The target is an MmcQ/YjbR family DNA-binding protein from Bacillota, or possibly one domain of it. An antibody Fv is modelled against a site made of strands and neighbouring loops.

The target sequence: MNKKELAAHCLTQTGAREDYPFGPDPLVMKVASKMFALISDEGGFDNIALKCEPETAYLLRQQYAAVKPGYHLNKQHWNTVVMDGTVPDEEIRAMIDHSYALVARKLTRAEKQSLGL

The starting Fv: VH: EVQLVQSGAEVKKPGSSVKVSCKASGGDLSGYIVSWVRQAPGQGLEWMGGILAIFNNINYAQKFQGRVTITADESTSTAYMELSSLRSEDTAVYYCAREDFKDGQYDSWGQGTLVTVSS VL: NFMLTQPHSVSESPGKTVTISCTRSSGSIDEGYLYWYQQRPGSAPTTVIYRYDKRPSGVPDRFSGSIDSSSNSASLTISGLKTEDEADYYCQSEAEYTNDEVFGGGTKLTVL

Numbering is sequential along each chain. Antibody residues are marked VH or VL, and unmarked ones belong to the target. Every structure and change in binding here comes from computation, with nothing measured.

At the start, VH covers a hydrophobic patch around F22, VL reaches K75 and Q76, and both chains meet H72. Each trial mutates the incumbent, the best design so far.

The first trial is VH G31→I/N57→E. The glycine grazes P21 and F22, and the asparagine rests on L73. What is this pair likely to do to binding? Likely enhance it, and both mutations carry forward. Isoleucine sits against F22, while glutamate lies along L73 and W78, hydrogen-bonding to W78 and the N74 backbone. VH L52 and VH I54 let go of F22. Either the added hydrophobic surface or the new bonds could explain the gain.

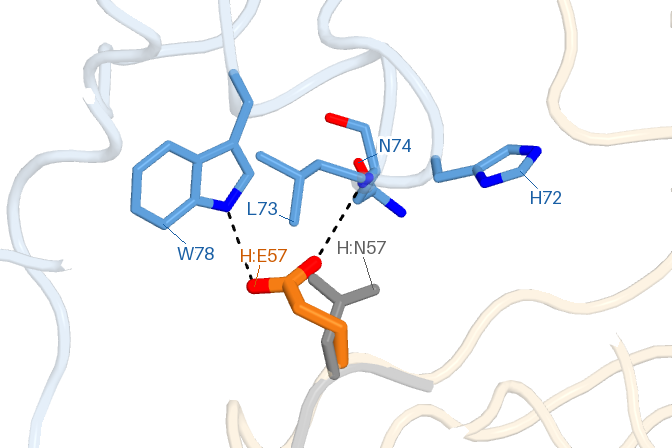
VH N57→E is shown near H72, L73, N74 and W78, with the old side chain gray, the new one orange and target residues blue. These views use one predicted model apiece and draw its polar contacts as dashes; some don't hold up in repeat predictions, and the text doesn't count them.

Next comes VH K102→H/VL T98→A. The lysine touches P26 and bonds to Y71 through its backbone, while the threonine skims K75 and Q76. What does this do to the predicted strength of the complex? It weakens it. Histidine meets F22 and the D25 backbone, and VL E94 trades its hydrogen bond to H72 for a salt bridge with K75. That may be a poor exchange, though neither mutation can be singled out.

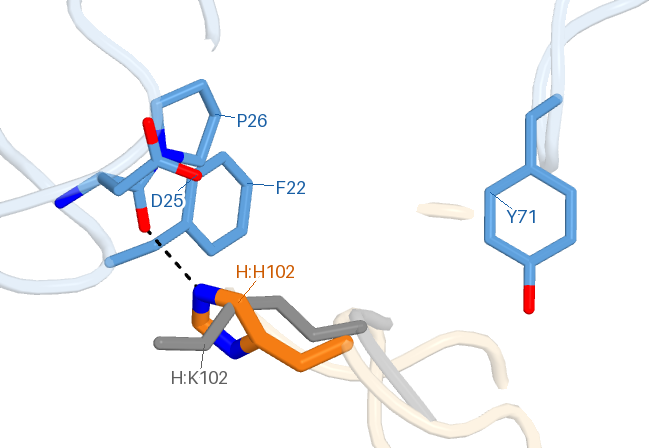
VH K102→H is shown with F22, D25, P26 and Y71.

In VH N59→D/F101→L, the asparagine being replaced bonds to N74, and the phenylalanine nestles among F22, L38 and H72. Is the Fv predicted to bind better? No, far worse. The variant cannot be placed reliably, so its contacts are unknown. Leucine may underfill the ring's space, or a charged aspartate may suit N74 poorly.

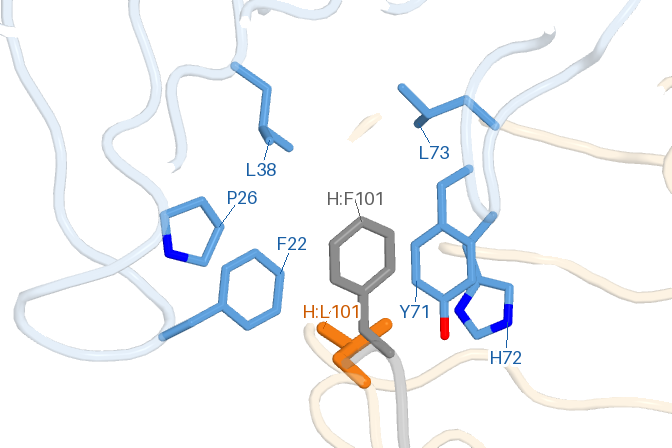
VH F101→L is laid onto the earlier design's pose, beside F22, L38, H72 and L73.

VL E96→Y replaces a glutamate that only brushes P69 and K75. Does it reduce the predicted affinity? No, it raises it, and the mutation joins the incumbent. Tyrosine lies against P69, and the backbone at VL positions 95, 96 and 98 now bonds to K75. Aromatic rings pair well with proline, and this one plausibly steadies the loop around the lysine.

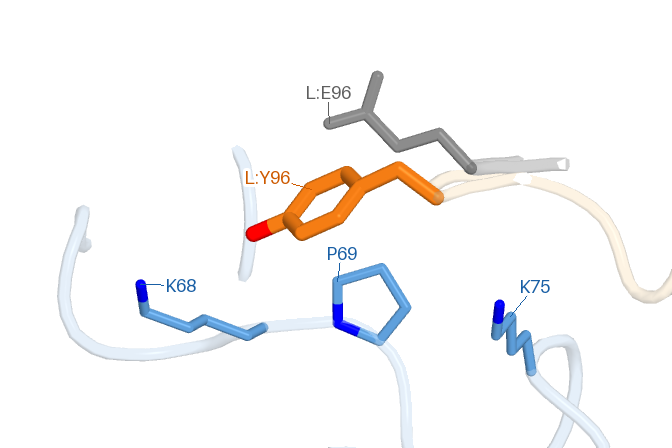
VL E96→Y is shown with K68, P69 and K75.

Consider VH I31→V/K102→S. The isoleucine contacts F22, and the lysine contacts D25, P26 and Y71. Would skipping this pair mean missing a better binder? No, predicted binding is about the same, and the incumbent stays. Valine touches P21 and F22, and serine retains a bond to the D25 backbone. The smaller residues seem to do enough, although opposing effects could cancel.

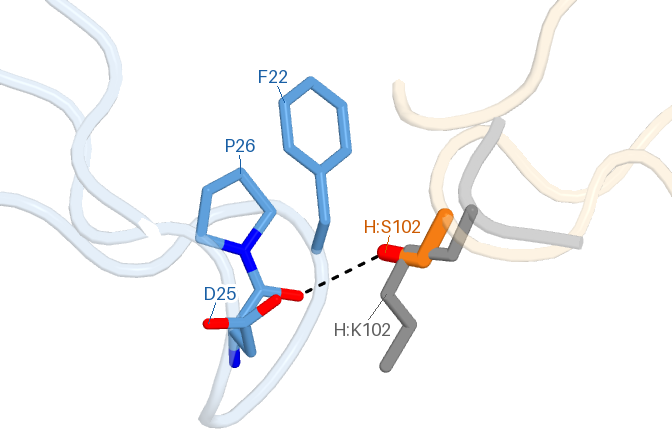
VH K102→S is shown with F22, D25 and P26.

VH E99→D/G104→S changes a glutamate bonded to H72 and a glycine just within reach of Y71 and H72. What is the likely effect on binding? It likely diminishes. Aspartate hardly reaches H72. Serine bonds to Y71 and H72, but VH F101 and VH K102 lose their backbone bonds to that pair, and VH F101 leaves L73. The new bonds may come at the price of a displaced loop.

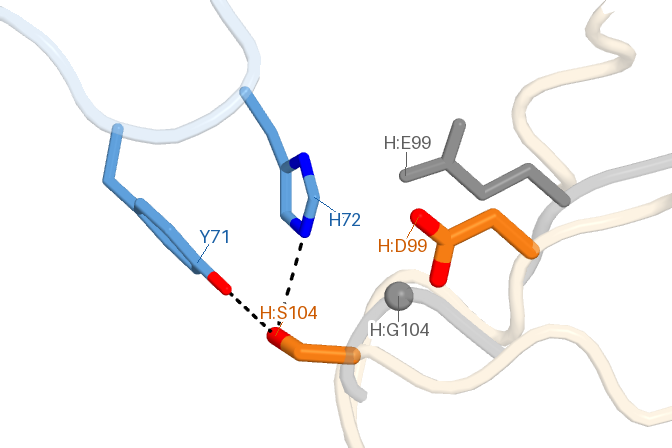
VH E99→D/G104→S is shown with Y71 and H72.

Now take VH F55→I/E57→Y. The phenylalanine spans F22, V28, M35 and L38, and the glutamate engages L73, N74 and W78. What happens to the modelled strength of the complex? It falls sharply, and no dependable pose emerges. Isoleucine probably cannot cover so broad a patch, and tyrosine may not replace a carboxylate beside W78. Either could be responsible.

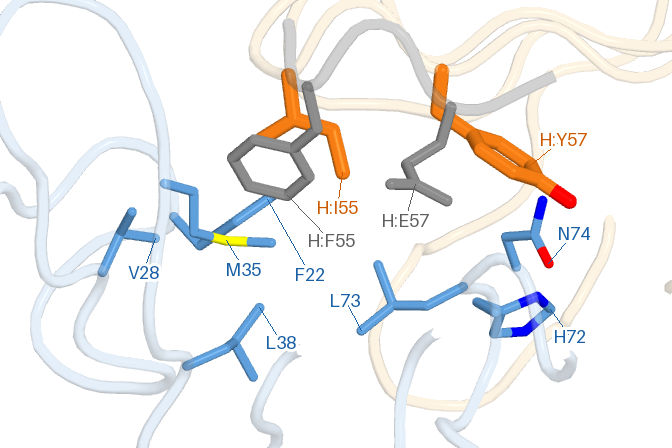
VH F55→I/E57→Y is shown with F22, V28, M35, L38, L73 and N74.

VH I31→T replaces the isoleucine resting on F22. Should we expect better binding? No, about the same, so isoleucine remains. Threonine contacts P21 and F22. Like isoleucine and valine it branches at the beta carbon, suggesting that shape matters more here than being wholly nonpolar.

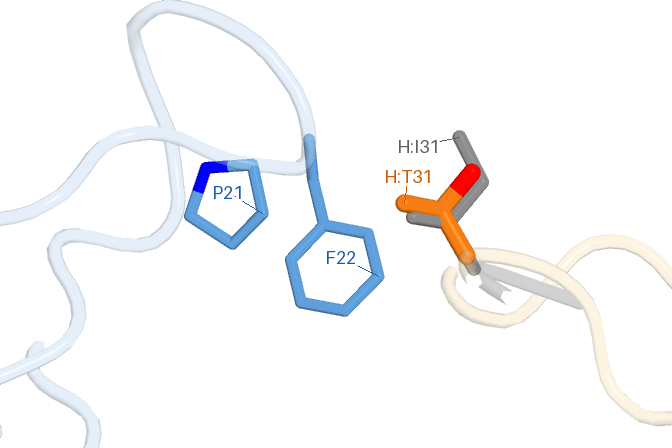
VH I31→T is shown with P21 and F22.

VL Y33→I removes a ring that leans on Y71. Does it reduce the computed affinity? Yes, it does. Isoleucine still touches Y71, but three other links disappear: VH F101 to L73, VL E94 to H72, and the VL Y96 backbone to K75. The ring may help position its neighbours.

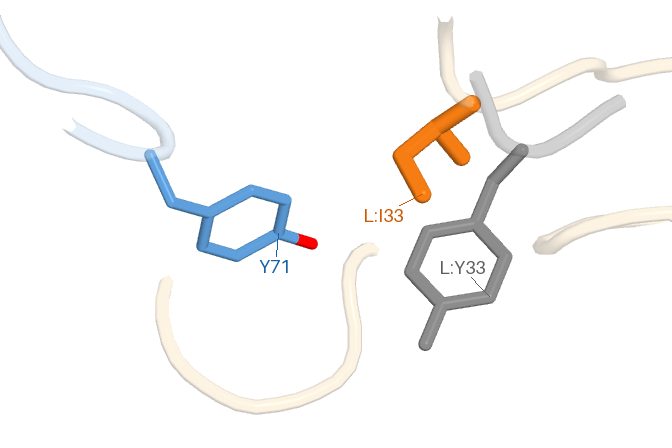
VL Y33→I is shown with Y71.

In VL E94→N/T98→E, the original glutamate bonds to H72 and the threonine's backbone to K75. Would leaving this pair out cost us a better binder? No, predicted binding declines. The new glutamate preserves the backbone bond, but asparagine finds no stable contact, and the bonds from VH E99 to H72 and VH K102 to Y71 vanish. A looser hold around H72 is a plausible cause.

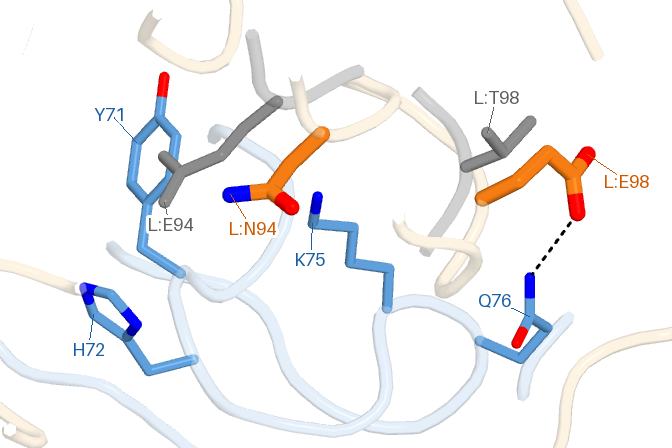
VL E94→N/T98→E is shown with Y71, H72, K75 and Q76.

VH D103→T changes an aspartate that scarcely meets Y71. What is it likely to do to binding? Likely nothing, and the incumbent stands. Threonine stays at the fringe of Y71 and H72. VH E99 loses its bond to H72 without evident cost, so that particular bond appears dispensable.

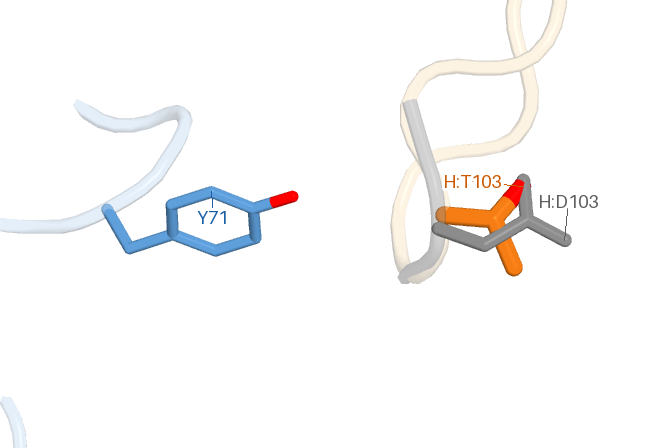
VH D103→T is shown with Y71.

With VH E57→R/VL Y97→V, we replace the glutamate contacting L73, N74 and W78, and a tyrosine skimming P69, K75 and Q76. What does this do to the predicted complex? It weakens it greatly. Arginine touches L73 and bonds to the H72 backbone but misses W78, while valine merely grazes K75. The bonds from VH N59 to N74 and VH F101 to H72 are among those lost. Arginine cannot accept a hydrogen bond from tryptophan, which may be part of the trouble.

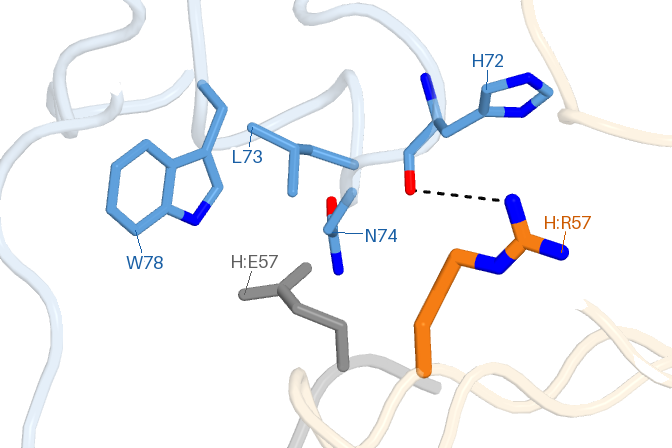
VH E57→R is shown with H72, L73, N74 and W78.

VH E57→S changes that same glutamate alone. Is the Fv predicted to bind better? No, far worse. Serine keeps the bond to the N74 backbone but reaches neither L73 nor W78. This isolates the position and suggests that glutamate's value lies in its length and its bond to W78.

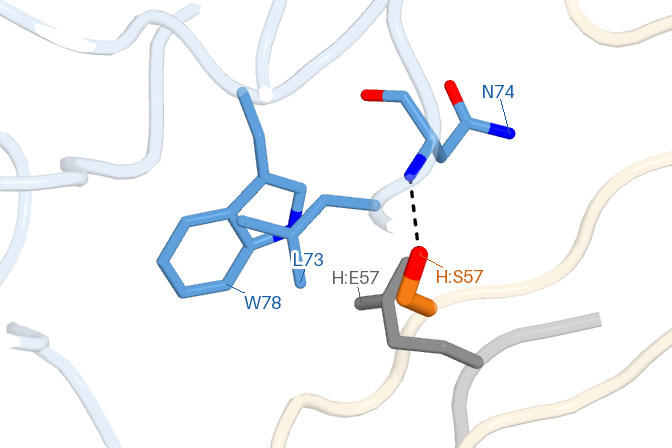
VH E57→S is shown with L73, N74 and W78.

VH A53→V/VL E101→R alters two residues with no lasting target contact. Does it reduce the expected affinity? No, it raises it, and both mutations are kept. Valine remains off the target, and arginine only brushes H72. Elsewhere, VH I31 and VH F55 gain P21 and VH L52 gains F22, while some VH contacts with H72 and N74 lapse. The loops may settle differently, but the mutated residues' own contacts do not explain the gain.

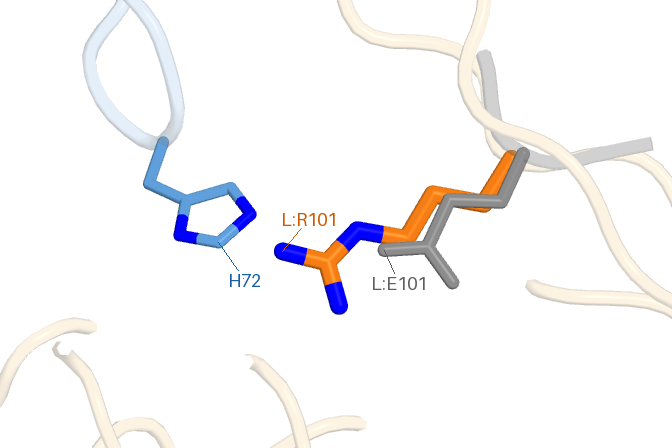
VL E101→R is shown with H72.

VL Y35→E/Y97→V replaces two lightly engaged tyrosines, one near H72 and the other near P69, K75 and Q76. Would dropping this pair mean missing a better binder? No, computed binding declines. Glutamate makes no steady contact. Valine's backbone bonds to Q76, but the backbone bonds from VL positions 95, 96 and 98 to K75 all go, which probably outweighs that addition.

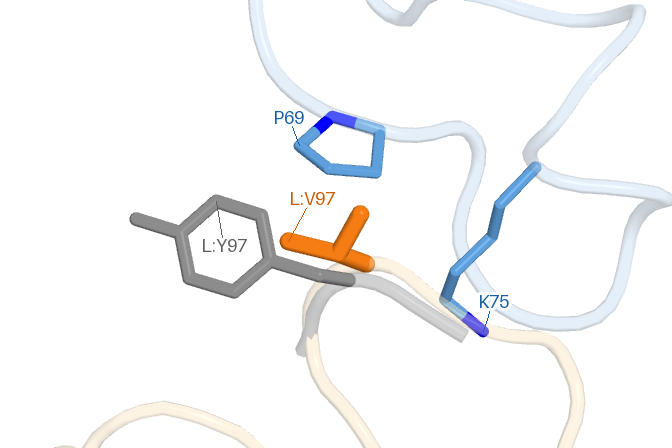
VL Y97→V is shown with P69 and K75.

VL N99→T changes an asparagine that lies against N74 and bonds to Q76 and the K75 backbone. What is it likely to do to binding? Likely diminish it severely. Threonine keeps the N74 contact but makes neither bond. Its short side chain presumably cannot bridge two partners as the amide does.

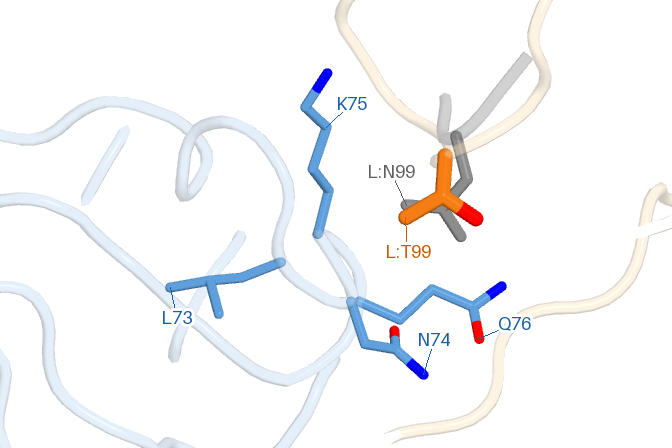
VL N99→T is shown with L73, N74, K75 and Q76.

VH I31→M replaces the isoleucine now touching both P21 and F22. What does it do to the modelled strength of the complex? It weakens it. Methionine holds only P21, while VH K102 leaves P26 and VL E94 loses its bond to H72. A long, flexible chain seems to fit less well than the compact, branched ones.

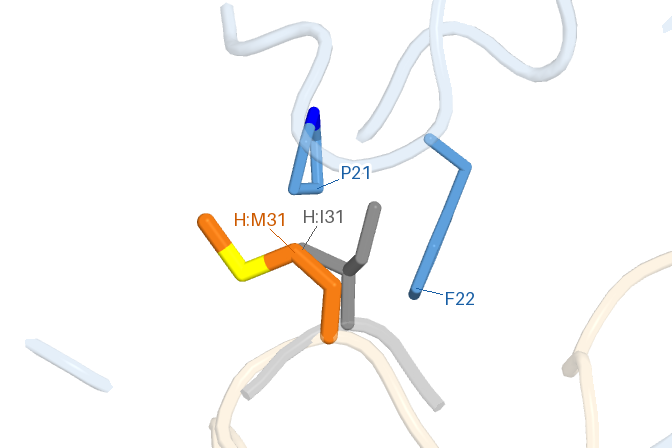
VH I31→M is shown with P21 and F22.

The best design overall carries VH G31→I/A53→V/N57→E and VL E96→Y/E101→R. It is predicted to bind far better than the start, with a confidently modelled interface.

Its sequence: VH: EVQLVQSGAEVKKPGSSVKVSCKASGGDLSIYIVSWVRQAPGQGLEWMGGILVIFNEINYAQKFQGRVTITADESTSTAYMELSSLRSEDTAVYYCAREDFKDGQYDSWGQGTLVTVSS VL: NFMLTQPHSVSESPGKTVTISCTRSSGSIDEGYLYWYQQRPGSAPTTVIYRYDKRPSGVPDRFSGSIDSSSNSASLTISGLKTEDEADYYCQSEAYYTNDRVFGGGTKLTVL

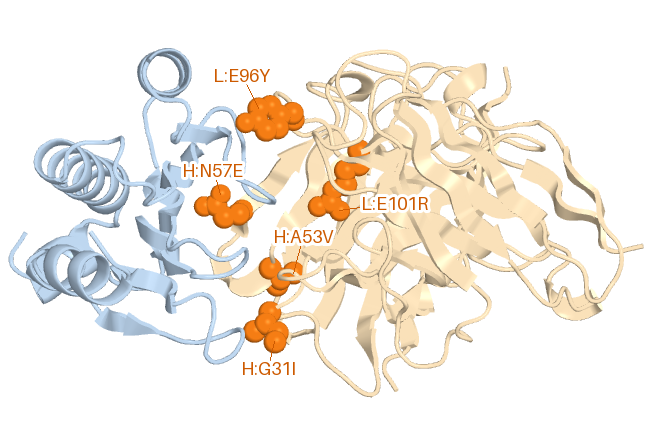
The final complex shows the target in pale blue and the Fv in pale orange, with side chains that differ from the start as orange spheres.

So what does this target want? Over the patch formed by P21, F22, V28, M35 and L38, the predictions favor a compact, beta-branched residue at VH 31 and phenylalanines at VH 55 and VH 101, although each ring is tested only alongside another mutation. They also favor tyrosine at VL 96 against P69.

From H72 to W78, they favor polar groups with the reach to meet specific partners. The clearest cases are glutamate at VH 57 for W78 and asparagine at VL 99 for K75 and Q76. Less direct evidence supports VL E94 bonding to H72, VH N59 bonding to N74, and a VL loop backbone that holds K75. VH V53 and VL R101 help as a pair, for unclear reasons, while VH 103 tolerates threonine.

The predictions argue against shortening VH 57 or VL 99, putting methionine at VH 31, or trading the ring at VL 33 for isoleucine. They also disfavor changes that win a new hydrogen bond while disturbing several established contacts around H72 or K75.